Editing a nanobody against a Microcystis PIN domain protein

The target is a PIN domain-containing protein from Microcystis: MTNTFICVDSSFIVRLTTVEPSVTMYSQLWQKWMTEENLVIAPTLLCYEVTNVFYRLKKAGQILETEAQTLLTEVLDLPIQFHGDHYLHYQAIEISQTLNLPATYDAHYLVLAQRFQANLYTSDKRLFNSVKSSLSWVHLVEV

The starting nanobody, numbered sequentially along its chain: DVQLVESGGGLVQPGGSLRLSCAASESILYFLNVAWYRQGPGEQRELVAVITMWDRTRYADSVKGRFTISRDNAKNMVYLLMSNLRPEDTAVYYCNRLGGRPWGQGTQVTVSS

Modelled complex:
Amino acid sequence: MTNTFICVDSSFIVRLTTVEPSVTMYSQLWQKWMTEENLVIAPTLLCYEVTNVFYRLKKAGQILETEAQTLLTEVLDLPIQFHGDHYLHYQAIEISQTLNLPATYDAHYLVLAQRFQANLYTSDKRLFNSVKSSLSWVHLVEV
Amino acid sequence: DVQLVESGGGLVQPGGSLRLSCAASESILYFLNVAWYRQGPGEQRELVAVITMWDRTRYADSVKGRFTISRDNAKNMVYLLMSNLRPEDTAVYYCNRLGGRPWGQGTQVTVSS
Repeated sequence: MTNTFICVDSSFIVRLTTVEPSVTMYSQLWQKWMTEENLVIAPTLLCYEVTNVFYRLKKAGQILETEAQTLLTEVLDLPIQFHGDHYLHYQAIEISQTLNLPATYDAHYLVLAQRFQANLYTSDKRLFNSVKSSLSWVHLVEV
Repeated sequence: DVQLVESGGGLVQPGGSLRLSCAASESILYFLNVAWYRQGPGEQRELVAVITMWDRTRYADSVKGRFTISRDNAKNMVYLLMSNLRPEDTAVYYCNRLGGRPWGQGTQVTVSS
């Protein structure tokens, strides 16, 4: 039995759960991955980032508190395998140094994807542009 | 822009039932987390029920056990079946994606004898 791993970051997941009706490509990708029995992975960092996003949207008055709670619950209930071992953090420093990244947060996604030979899907143009010449397995999802 | 349109409101006696409908202009409801909201006279809008793109459902405590949200993919519809209605369920009901703005026109539900 051979499983394909897919890595996602918080930008993808926030879009997946909050996208407008006219932008369904995130849901279509997710359903494709589930149909193909791909295993979705992410660092535990994803959960902290998503929690903060929904909190800030609520604090700014853009969503109701009940909406923020519901959205967070939906993300936490997604079938994502989370990773947070000690070695991941050392690898994140190494790849950040190699790629001359300004911080290590995105690097946790990069090294986890690399570890599992997974494609990483993001809607973060800054992340994509910073690594696109070096890492062919990072994909930008937009429009 | 894709629109979600509510219908099915009306006048009903306490204890009665009513089914609200949420239709999309395109076959996209399967890809969305869809929510029903309501706003009563002089009240703030509240989240009533959610059905996720995975068919998982959530309800406000005030309607749990009485309301049922469901999706019919063949008809591109999301429904809110309201049973054992009470006067406090009187409100304009809105359908939208979870967290979506702006809200539509809504459909009026009035529960009175």

Every structure and binding outcome here is a prediction from modeling, not a measurement.

1. What does G99H do in the binder's CDR3? Prediction: it is very harmful. G99 makes a backbone hydrogen bond to the target's E67, but with histidine the candidate has no reliably modeled pose. A bulky ring may not fit where the loop comes so close to the target. The starting design remains the running best.

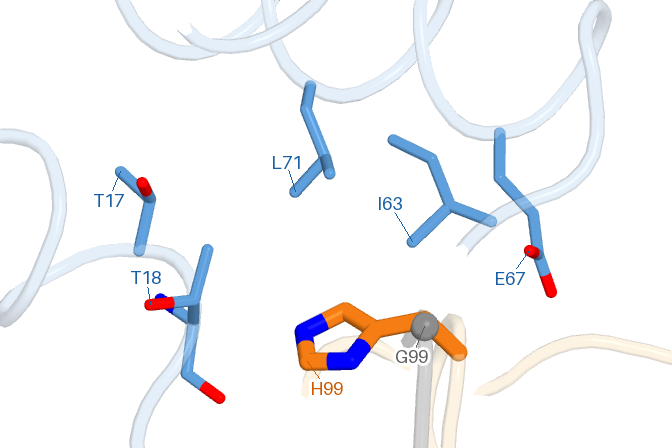
G99H near target T17, I63, E67 and L71, with the old side chain in gray, the new one in orange and target residues in blue. Each close-up shows one of several predicted models, with close polar atoms joined by dashes; some don't hold up in repeat predictions, and the text doesn't count them.

2. How does G99K+R101E fare in the same loop? Prediction: computed binding goes down sharply. Both original residues engage target E67, G99 through its backbone and R101 through a salt bridge. The candidate's placement is uncertain, but glutamate could repel E67 and lysine could crowd position 99. Either might account for the drop, and neither is kept.

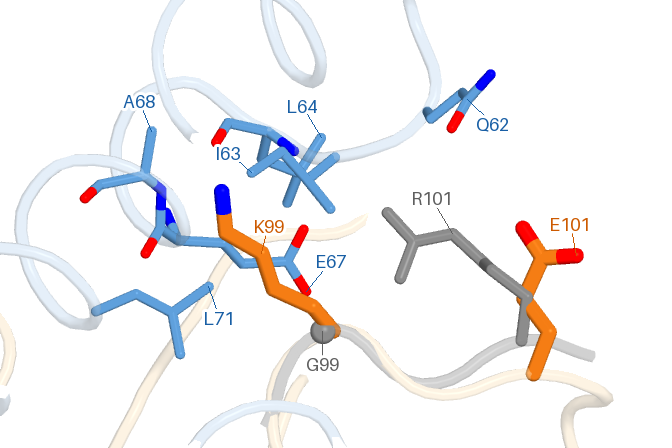
G99K+R101E laid onto the earlier pose, near target I63, L64 and E67.

3. What about L98K+R101S, also in CDR3? Prediction: the pair is strongly disfavored by the calculation, and no dependable pose emerges. Binder L98 normally rests against T70 and L71 on a target helix. Lysine would bring a charge to that largely nonpolar contact, while serine cannot replace R101's salt bridge to target E67. The running best stands.

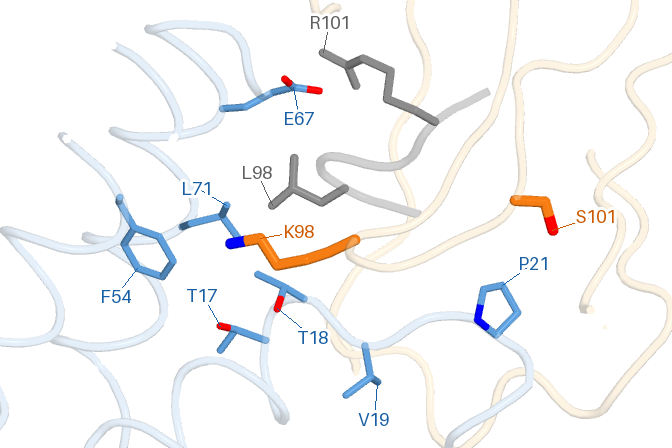
L98K+R101S laid onto the earlier pose, near target V19, F54, E67 and L71.

4. How does the binder respond to I28D+T52G, in CDR1 and CDR2? Prediction: the edits are expected to hurt. I28 grazes target P21, whereas aspartate makes no consistent contact, and glycine gives up most of T52's packing against target E74. Binder L98 gains contact with target E67, but binder F31 loses its backbone hydrogen bond to target S27. The losses seem to outweigh the gain, and the pair is dropped.

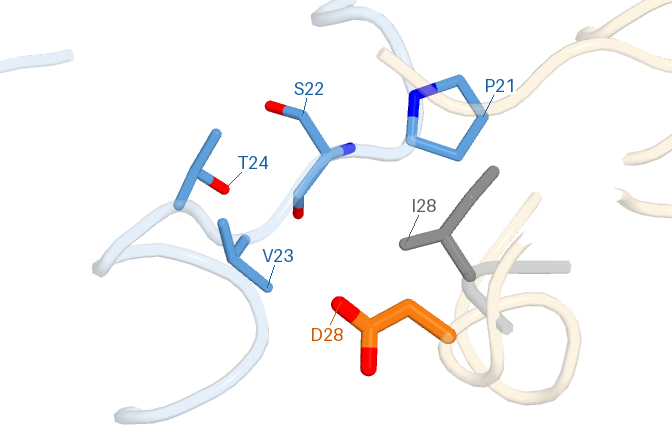
I28D beside target P21, S22, V23 and T24.

5. What happens with F31I+L98P, in CDR1 and CDR3? Prediction: binding is expected to suffer badly. F31 lies along target T24, S27, Q28 and Q31, while L98 covers target T70 and L71. With both replaced, the complex cannot be modeled with confidence. Isoleucine branches close to the backbone and proline restricts it, so either could distort its loop. Both are discarded.

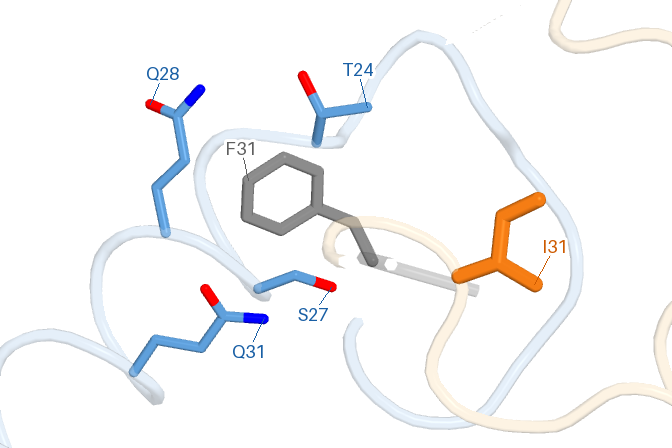
F31I beside target T24, S27, Q28 and Q31.

6. Where does L32N+R101K, again in CDR1 and CDR3, take the design? Prediction: computed binding falls steeply, leaving the pose in doubt. Asparagine is a polar substitute for a leucine that touches the nonpolar ring of target P21. Lysine keeps R101's charge but may not reproduce its salt bridge to target E67. Their effects cannot be separated, and the running best is unchanged.

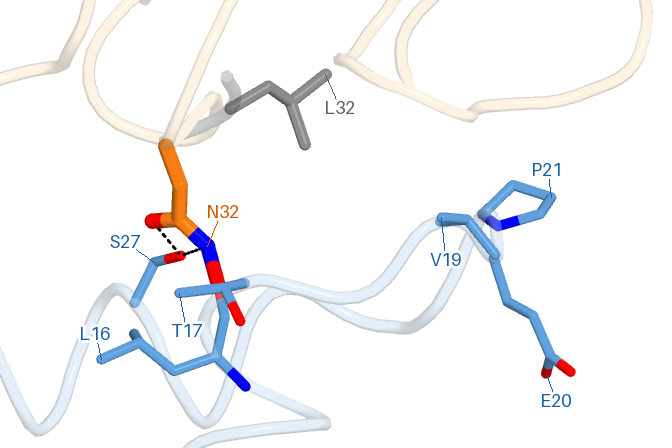
L32N near target L16, V19, E20 and P21.

7. And if the pairing is L32N+R97Q, with the second edit elsewhere in CDR3? Prediction: this is very harmful too. N32 trades packing on target P21 for a hydrogen bond to the backbone of target L16. Q97 retains arginine's hydrogen bond to the target's V19 backbone and its contact with P21, but leaves E20. Binder R56 gains a salt bridge to target D77, while binder Y30 and F31 lose contact with target Q31 and T24, respectively. New polar bonds apparently do not repay the lost packing, so the candidate is set aside.

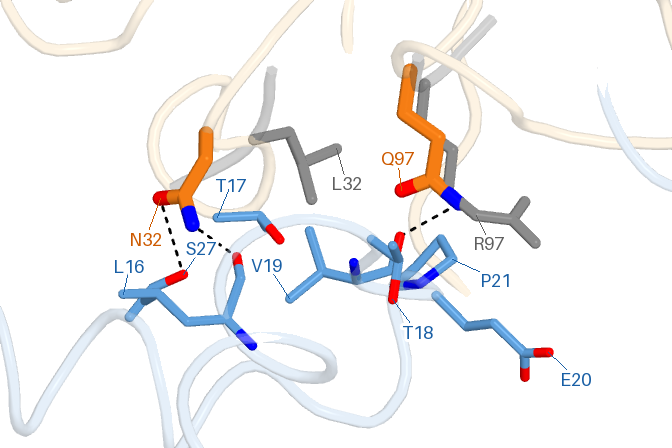
L32N+R97Q near target L16, V19, E20 and P21.

8. What is the effect of R56I alone, in CDR2? Prediction: it is expected to hurt a great deal. R56 forms a salt bridge with target E74, and the isoleucine candidate finds no trustworthy pose. Losing the charge may matter in this design, or a branched, hydrophobic side chain may sit poorly beside the acidic surface. The starting design is still the running best.

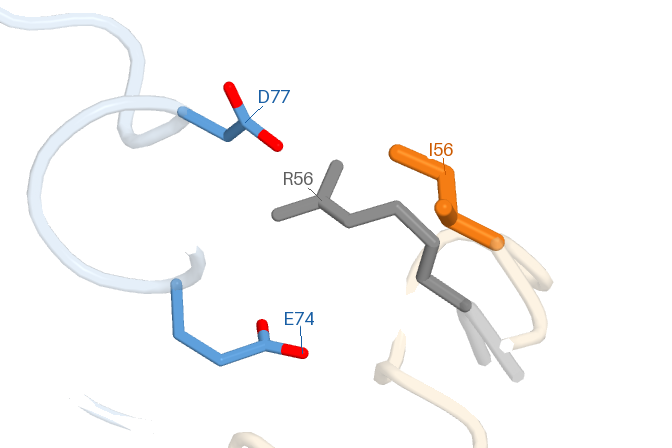
R56I beside target E74 and D77.

9. How does T52S+R97S, in CDR2 and CDR3, compare? Prediction: the pair is favored by the calculation. S52 only brushes target E74, where threonine packed. S97 keeps the hydrogen bond to the target's V19 backbone but gives up arginine's contacts with E20 and P21. Meanwhile, binder L32 picks up target V19, and framework Y37 reaches target L64. Smaller side chains may let these neighbors settle closer, though neither edit can be credited alone. This becomes the running best.

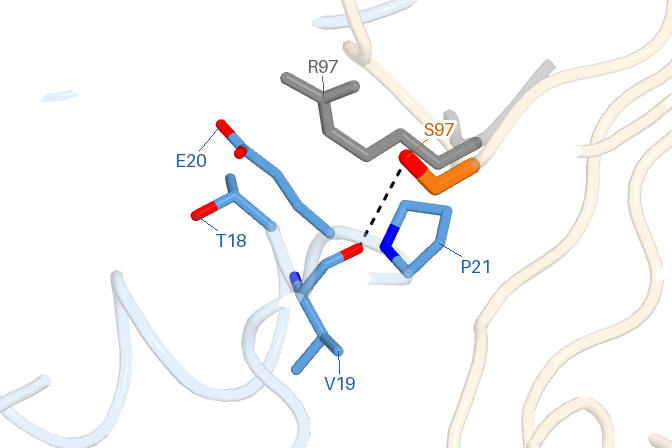
R97S near target T18, V19, E20 and P21.

10. What does L32I do to CDR1 of this new design? Prediction: computed binding drops a long way. Leucine packs against target V19 and P21, but isoleucine contacts target L16 instead, and framework L47 gains contact with target T70. The two side chains are equally large and both nonpolar, so the result suggests that shape matters at this position. L32 stays.

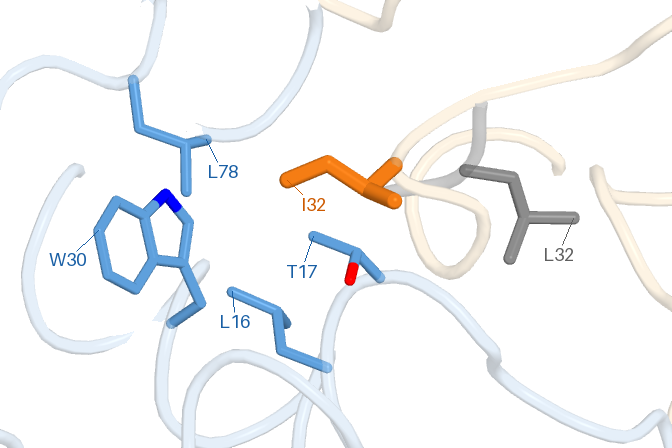
L32I with the old binder laid onto the new pose, near target L16, T17, W30 and L78.

11. What comes of R56S in CDR2? Prediction: it is harmless, with computed binding about level. In the running best, R56 only skims target E74 and D77, and serine likewise skims E74, so there is little to lose. The contrast with R56I could reflect serine's small, polar side chain or the changed surroundings. With no clear gain, R56 is retained.

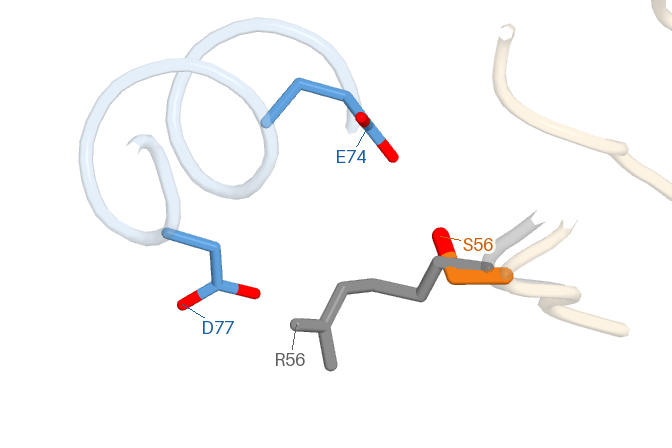
R56S beside target E74 and D77.

12. How does F31I+L98P fare on the current running best? Prediction: once again it is strongly disfavored. F31 still lies along the target helix from T24 to Q31, and L98 still meets target T70 and L71. Replacing both again leaves no credible pose, so the serines at binder positions 52 and 97 do not rescue the pair, and it is dropped.

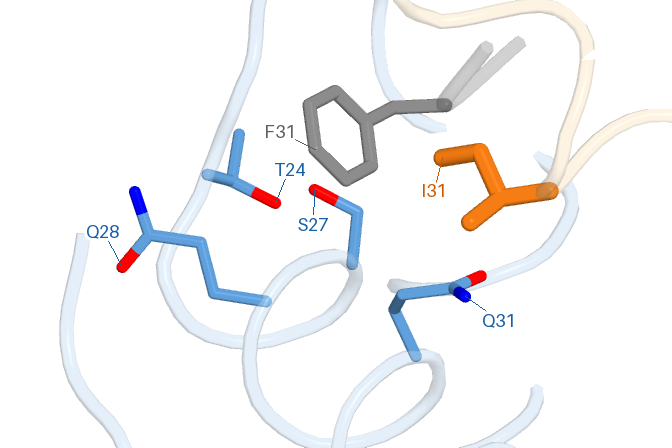
F31I near target T24, S27, Q28 and Q31.

13. What follows from W54F+G99A, in CDR2 and CDR3? Prediction: the edits are expected to help. Phenylalanine keeps tryptophan's hydrophobic contacts with target W30 and L78. A99 packs against target E67 in place of glycine's backbone hydrogen bond, and binder S97 loses its bond to target V19. A methyl group may fit at position 99 where histidine and lysine would not, but the contacts do not settle which edit drives the gain. Both join the running best.

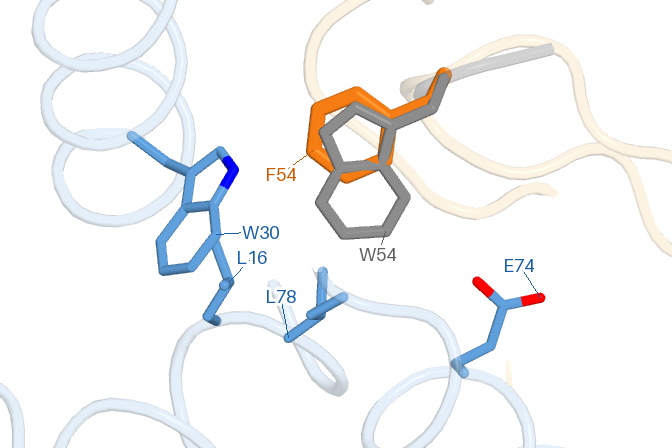
W54F among target L16, W30, E74 and L78.

14. What does F31L do by itself in CDR1? Prediction: computed binding goes up. Leucine preserves the packing against target T24, S27 and Q28 and the backbone hydrogen bond to S27, releasing only Q31. An aromatic ring therefore seems unnecessary here. Leucine may fit the helix surface more comfortably, although the contacts alone do not explain the improvement. The edit is carried forward.

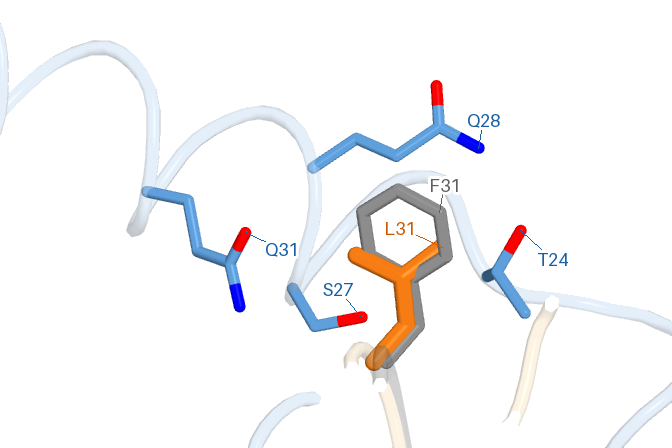
F31L beside target T24, S27, Q28 and Q31.

15. How does the calculation treat V50Y+R58Y in the binder's CDR2? Prediction: the pair is harmful. V50 hardly reaches target T70, while Y50 packs against T70 and E74 and hydrogen-bonds to E74. Y58 also meets T70, but surrenders arginine's contact with target T73 and its salt bridges to E74 and D77. Binder R56 gains a salt bridge to E74, and binder L98 loses T70. The rings may displace more useful contacts than they add, so the running best holds.

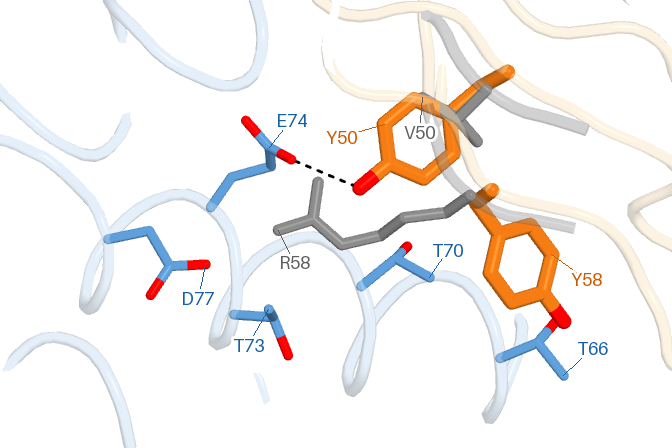
V50Y+R58Y near target T66, T70, T73, E74 and D77.

16. What is the outcome of Y30L+L98S, in CDR1 and CDR3? Prediction: it is expected to impair binding severely, and the pose becomes unreliable. Y30 rests against target Q31 and hydrogen-bonds to it through the backbone. Leucine might keep that bond but would change the packing, while serine is probably too small and polar to cover target T70 and L71 as L98 does. Neither edit is adopted.

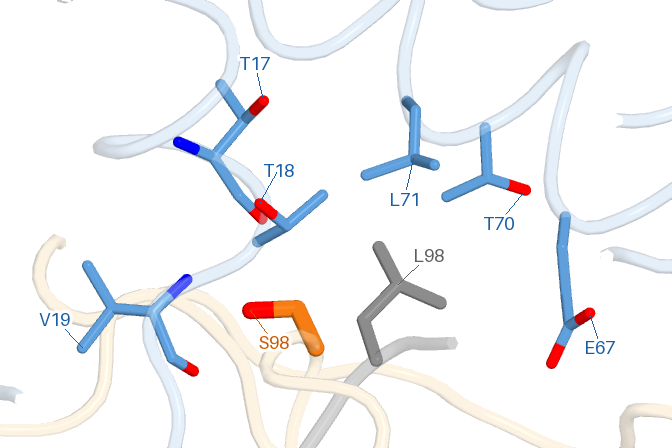
L98S laid onto the earlier pose, near target V19, E67, T70 and L71.

The best design overall is candidate 14, which carries F31L+T52S+W54F+R97S+G99A. It has a confidently modeled interface and is predicted to bind far better than the start.

Its sequence is: DVQLVESGGGLVQPGGSLRLSCAASESILYLLNVAWYRQGPGEQRELVAVISMFDRTRYADSVKGRFTISRDNAKNMVYLLMSNLRPEDTAVYYCNSLAGRPWGQGTQVTVSS

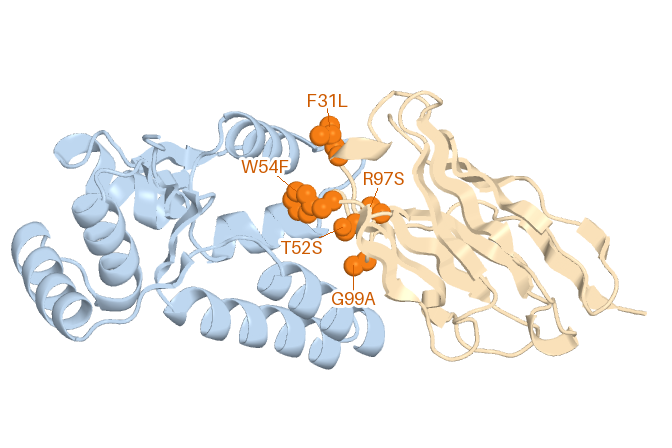
The final complex, with the target in pale blue, the binder in pale orange and the side chains that differ from the start as orange spheres.

So what does this target want? The predictions favor well-fitted nonpolar side chains at the main packing sites: leucine at binder position 31 against target T24, S27 and Q28, and leucine at 32 against the V19 to P21 loop. The favored design also has phenylalanine at 54 against target W30 and L78, leucine at 98 against T70 and L71, and tyrosine at 30 against Q31.

The target's acidic residues appear to suit arginine partners, with binder R101 joining Y37 at E67 and binder R58 bridging to E74 and D77. Small residues are favored at 52, 97 and 99, although those gains all come from paired edits.

The clearest things to avoid, each strongly disfavored as a single edit, are isoleucine at 32 or 56 and histidine at 99. Every candidate that replaces L98 or R101, or puts asparagine at 32, also has much weaker predicted binding, though always alongside a second edit. The calculation likewise disfavors paired tyrosines at 50 and 58, despite the new contacts they make.